The starting design was a nanobody (VHH) directed at a transglutaminase-like superfamily protein from Eubacteriales, and it had no well-defined way of sitting on that target. All structures and outcomes here were computed by a model, and none has been tested experimentally.

Target sequence: MMPDPWPERPDLDDYLRHDDIIDYDDPLIEEAVEQITDGLKDNISKAQAIYEFVRDQIFHSFQINATSITIKASEVLEKGHGTCYAQAHLLAALMRAAGIPCGLCYQIRKDQDDSDGKRLIVHGFNAVYIEEIGKWIRLDASRSIEEYNPSFDFEREASELEVDTQAGEHDDPVVYINPSKTIIKTLRKYDNIEDLKKNMPDKY

Starting nanobody: QLQLVESGGGLVQAGGSMRLSCAASRDILTFEVGWHRQAPGKQRELVAKIRVLDISYADSVKGRFTISRDNTKNTVYLQMNSLKVEDTAVYYCAAIQSAFNQEYWGQGTQVTVSS

Co-folded model of the target and the binder:
């Protein structure tokens, strides 16, 4: 069982802000949130719909051999793909636009795309504060579809983020307000997905 | 928004070949793109469909038509071989952004197959 998420700051309003990466003031993001949450009344239903949208509709850039690297949320939505970091940016933008506090989370995980299976890289994902539950819930919209999940369950989704410390994996319980500057710098450094894939970040 | 422009239609004799192009105004890598056709007096029908991970064809064109794309040009193609008179129709390009279920349509290009 993973330790409870620990917000970097106690004020939930800090996790509702937009910026140039989590750019939910972009019309594309605003329109998407309106469509995804249409007819939904509570934050549990809204968060579920938003999470499932990113998980099911946004491709991982490596899976499709994308021609570009997406970074900001509106770009991820427009192009329909992103790395785990970029998908976390989009999830945060959609959640925050819906009024649901959402932050960025990081772990050190084995690189599943590494043919040797030895490399450890940063994995990016999210946590959301669900008012009806009264706590932060970790969510990973970018994980590979290797496990059958017949129904959505916030607690089951959170438990799937356990790390193997014997393999050198490491969990960071902090919920960050802003995307890691180190991660953003890495995403901007490379011109194509193939170079990024060979040079995935190992710190944040 | 997304704009689609079809080209490449025209007159061709039965047994001939023709290639249609659908040029998109922006990146459509993750869109579902399809060619549809509507013959006079008939309902519009899906002919071929391409998405990132799959391609499908109507039974009436399997083995004769090939859908493909060039992502560097934001263009989807329909190669039509062994054309028959019954392939005569207006051919439309349609793109669906599956994240939004938003459909975009071109204005169509006429294909006429003469005997």

Residues are numbered sequentially along each chain, without an antibody numbering scheme.

The first mutant, V52Y in the nanobody's CDR2, had lower predicted affinity than the start. It exchanged a compact, branched side chain for a large aromatic one. Neither version could be placed reliably on the target, so the loss could not be traced to a contact.

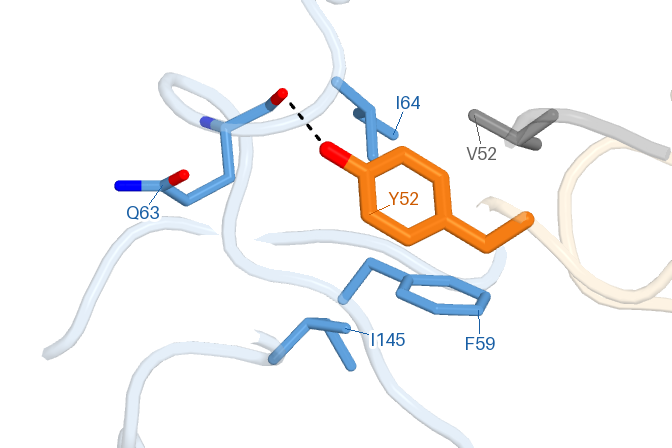
V52Y, with the old side chain in gray, the new one in orange, and target residues F59, Q63, I64 and I145 in blue. Only one of the repeated predictions is pictured each time, with dashes for its possible hydrogen bonds; the discussion ignores those that don't recur across predictions.

In CDR1, T30K was predicted to be deleterious relative to the start. A short, hydroxyl-bearing threonine gave way to a long, positively charged lysine, and the binding mode remained unsettled.

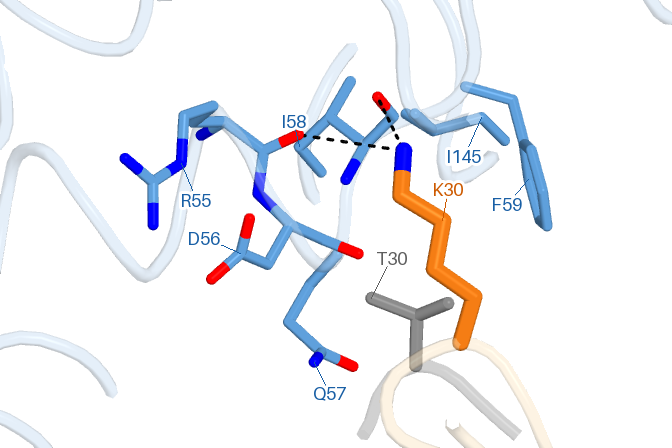
T30K, with the old binder laid onto the new pose, shown with target residues R55, D56, Q57, I58 and F59.

T30V gave weaker predicted binding than the start. Valine has nearly the shape of threonine, with a methyl in place of the hydroxyl. That hinted that the hydroxyl mattered, although there was no dependable pose to show how.

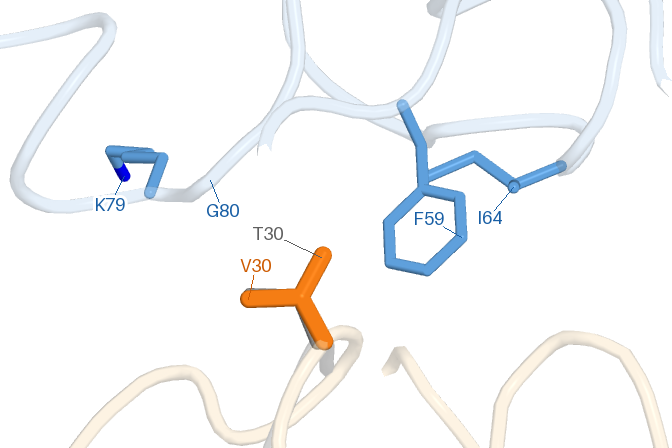
T30V with target residues F59, I64, K79 and G80.

The T30E mutant was inferior to the start by the score, and its placement was also uncertain. Since glutamate and lysine both fell short, the position did not seem simply to need a charge of one sign or the other.

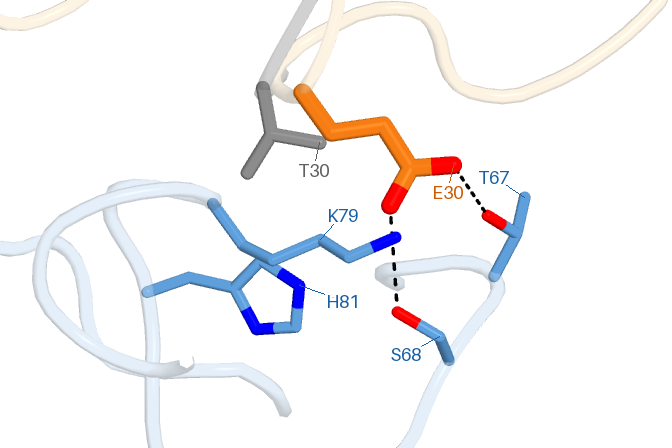
T30E, with the old binder overlaid on the new pose, alongside target residues T67, S68, K79 and H81.

Next door in CDR1, L29A was predicted to be neutral and was not kept. Removing most of the leucine side chain made little difference, which suggested that it had been contributing little, though neither model was firm enough to confirm this.

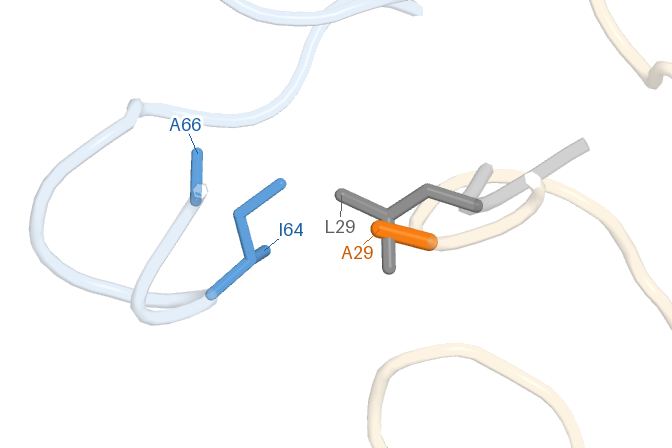
L29A with target residues I64 and A66.

With F100P in CDR3, predicted affinity was lower than for the start. Proline removed an aromatic ring and a backbone NH while restricting the shape of the loop. Any of these could have mattered, and the uncertain poses did not distinguish among them.

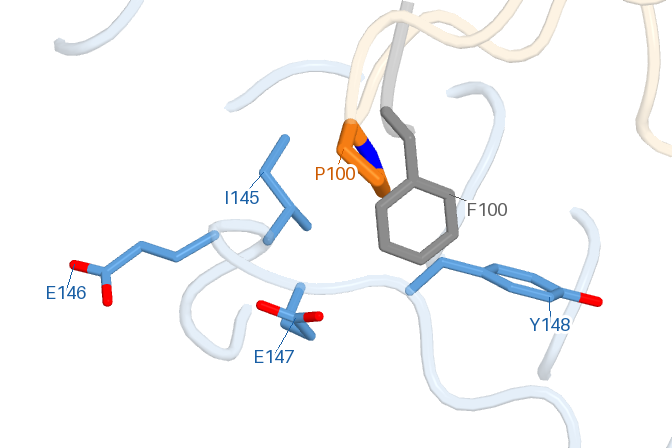
F100P, with the old binder laid onto the new pose, shown with target residues I145, E146, E147 and Y148.

Back in CDR2, V52K weakened predicted binding relative to the start. Lysine, like tyrosine, is longer and more polar than valine, so a preference for something small and nonpolar was plausible. There were no reliable contacts to test that idea against.

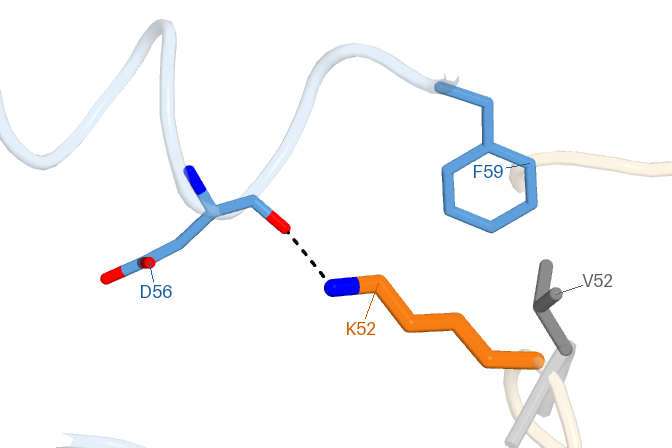
V52K, with the old binder overlaid on the new pose, alongside target residues D56 and F59.

The CDR1 substitution T30N was predicted to be deleterious. Asparagine can form hydrogen bonds but lacks threonine's branch next to the backbone, so polarity alone appeared insufficient. The nanobody still had no settled position.

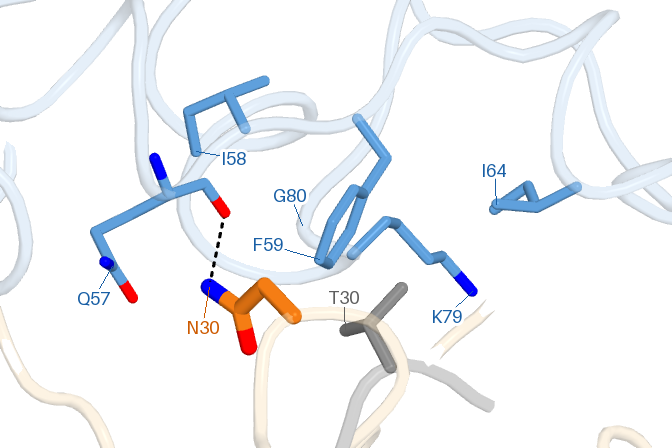
T30N with target residues Q57, I58, F59, I64, K79 and G80.

D27R, a charge reversal in CDR1, was inferior by the score. The complex was too uncertain both before and after to say what either side chain touched. The starting sequence remained the best design so far.

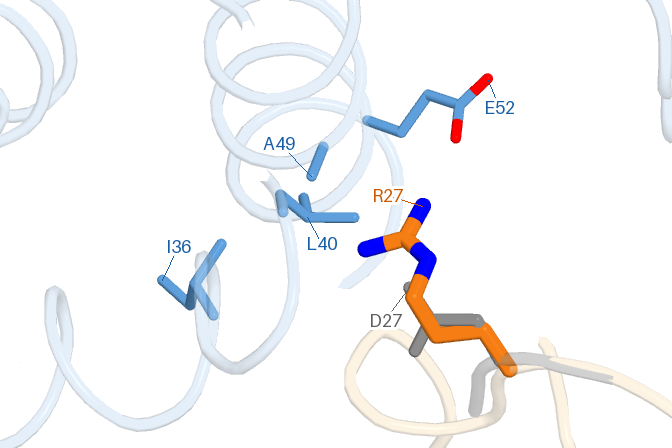
D27R, with the old binder laid onto the new pose, shown with target residues I36, L40, A49 and E52.

Q102K in CDR3 gave higher predicted affinity and became the best design so far. The nanobody could now be placed with confidence, yet its new lysine only grazed E31 of the target. A loose attraction between opposite charges may have helped, but so slight a contact did not really explain the gain. K102 was carried forward.

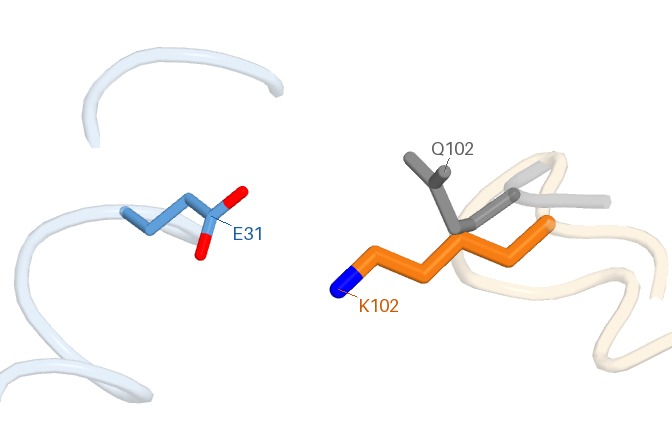
Q102K with target residue E31.

On the Q102K background, T30W made predicted binding much weaker. In the parent, the nanobody's T30 nestled against target residues F59, G80 and H81 and formed a hydrogen bond to the backbone of K79. With tryptophan, the defined pose was lost altogether. A site so close to the target's main chain probably had no room for an indole ring, and a snug, partly polar site would also fit the earlier results at this position.

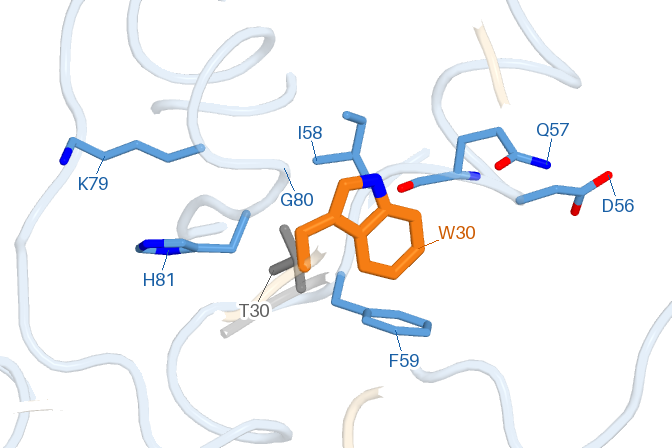
T30W with target residues Q57, F59, K79, G80 and H81.

A99R in CDR3 left predicted affinity about the same as that of the Q102K design. The alanine had rested on the target's F53. Arginine kept that contact, extended to Q57 and G80, and formed hydrogen bonds to the target backbone at L77, E78 and K79. The cost of ordering a long, flexible side chain and stripping water from its charge may have cancelled what those interactions offered. Alanine was retained.

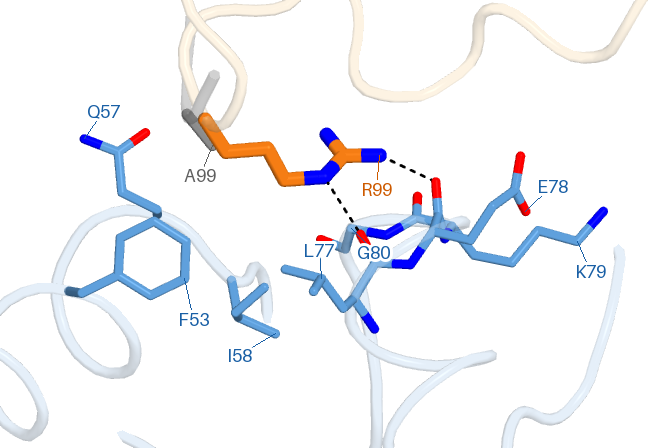
A99R with target residues F53, Q57, L77, E78, K79 and G80.

L29E in CDR1 was predicted to be strongly beneficial. Leucine had lain against I64 and A66 of the target. Glutamate preserved those contacts and also reached T67, in a target loop, forming hydrogen bonds to both its backbone and its side chain. The methylenes of glutamate can supply some nonpolar contact, while its carboxylate suits a backbone NH and a threonine hydroxyl. This polar anchoring was the likely source of the gain, and would explain why leucine and alanine, whose side chains cannot provide it, had been interchangeable. The mutant carrying L29E and Q102K became the best design so far.

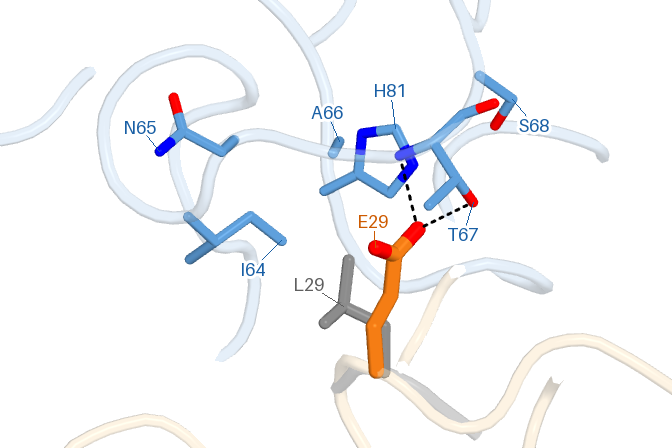
L29E with target residues I64, N65, A66, T67, S68 and H81.

Against that design, D27N had lower predicted affinity. The nanobody's D27 had formed a salt bridge with the target's K79, whereas the neutral asparagine made a hydrogen bond to the target's T67 instead. The neighboring binder residue R26 also lost its hydrogen bond to the target backbone at E78. Because aspartate and asparagine are almost the same size, the negative charge was probably what counted, in keeping with the earlier result for arginine. D27 stayed.

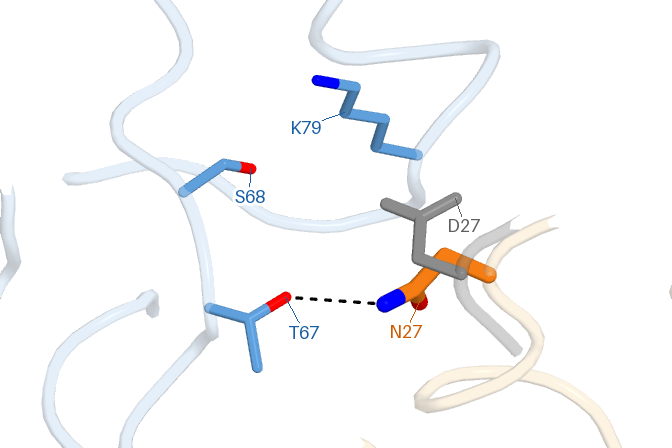
D27N with target residues T67, S68 and K79.

E29F was far inferior by the score to the best design so far. Glutamate had been in contact with target residues I64, A66 and T67, and with phenylalanine in its place the complex could no longer be modelled reliably. A phenyl ring cannot replace the hydrogen bonds to T67, and its bulk may have been awkward as well. The result supported the view that this position depended on polar bonding more than on hydrophobic surface.

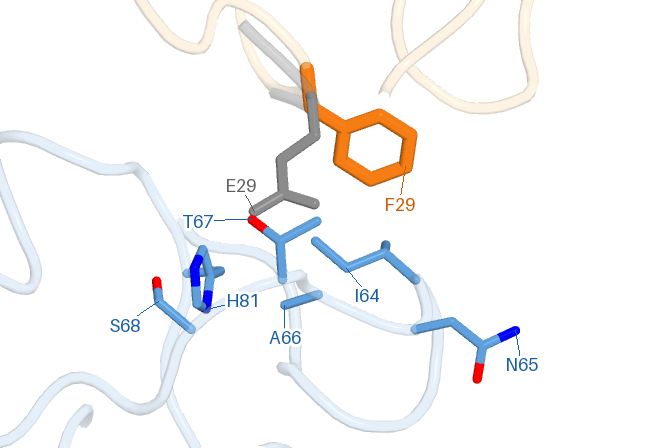
E29F with target residues I64, N65, A66, T67, S68 and H81.

For V52L in CDR2, predicted binding was much weaker than for the best design so far. Leucine touched the same target residues as valine, F59 and I64, and the differences appeared in CDR1. There the binder's E29 lost its contact with the target's I64, while D27 came to lie against the target's K79. The longer side chain may have nudged the adjacent loop out of its best fit, although these modest shifts did not fully account for so large a drop. Valine had now outperformed tyrosine, lysine and leucine, all of them larger.

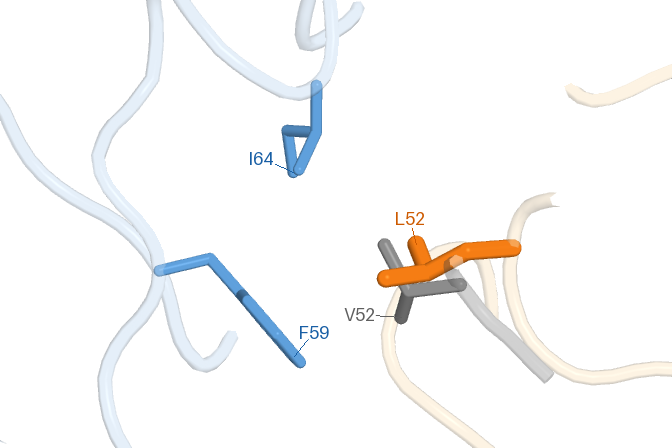
V52L with target residues F59 and I64.

T30S in CDR1 was predicted to be strongly deleterious. Serine kept the hydrogen bond to the target's K79 backbone and the contacts with F59 and G80, but no longer reached H81. Elsewhere, the binder's E29 picked up a contact with that histidine, and its Q97 gained a hydrogen bond to the target backbone at L77, without making up the loss. Threonine's methyl group seemed to be needed, either to fill the site or to hold the side chain in one orientation. Taken with T30V, this suggested that both the methyl and the hydroxyl mattered, and T30 was kept.

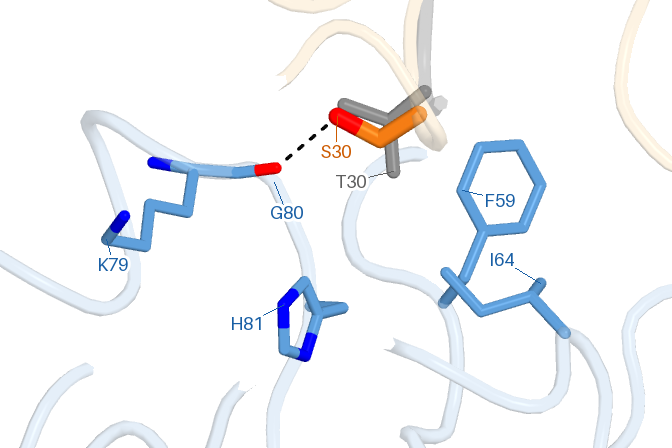
T30S with target residues F59, I64, K79, G80 and H81.

In CDR3, F100L raised predicted affinity above that of the best design so far and was kept. Both phenylalanine and leucine lay against L28 and L77, which belong to helices of the target. With the partners unchanged, the contacts alone did not explain the improvement. A smaller aliphatic side chain may simply have meshed with those leucines more comfortably than a rigid, flat ring.

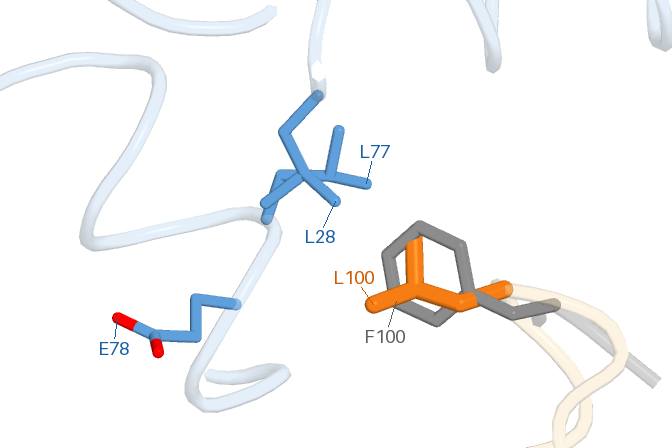
F100L with target residues L28, L77 and E78.

The best design overall combined L29E, F100L and Q102K. It was far superior to the start by the score, and its interface was predicted with confidence.

Final nanobody: QLQLVESGGGLVQAGGSMRLSCAASRDIETFEVGWHRQAPGKQRELVAKIRVLDISYADSVKGRFTISRDNTKNTVYLQMNSLKVEDTAVYYCAAIQSALNKEYWGQGTQVTVSS

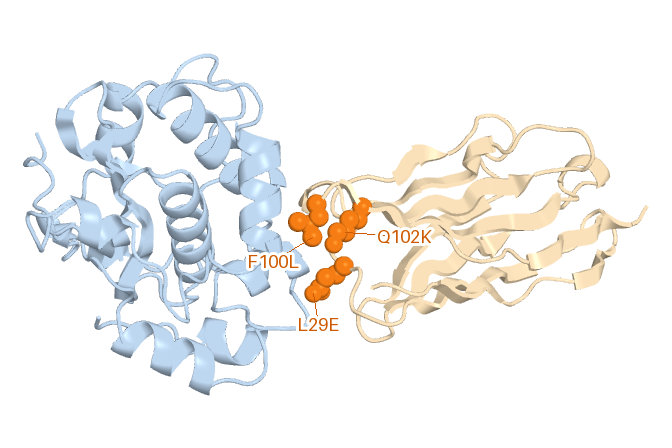
The whole final complex, with the target in pale blue, the binder in pale orange, and the side chains changed by L29E, F100L and Q102K as orange spheres.

Taken together, the predictions favored a binder whose CDR1 gripped this target through precisely placed polar groups. Glutamate at binder position 29 bonded to the target's T67 while lying along I64 and A66. Threonine at 30 fitted against the target's F59, G80 and H81 and bonded to the K79 backbone. Aspartate at 27 paired with the target's K79, and arginine at 26, which was never varied, paired with E78.

Beyond CDR1, the models preferred nonpolar side chains of modest size: valine at 52 against the target's F59 and I64, and leucine at 100 against its L28 and L77. Alanine at 99 was enough for the target's F53. The binder's Q97 and S98 added hydrogen bonds to the target's E78 backbone and to Q57, respectively, though neither was tested by substitution. Lysine was preferred to glutamine at 102, at the edge of the interface, for reasons that remained unclear.

The predictions argued against enlarging position 52, replacing T30 even with its closest relatives, removing the negative charge at 27, or placing phenylalanine at 29 or proline at 100. Extra contacts alone, as with arginine at 99, were no guarantee of stronger predicted binding.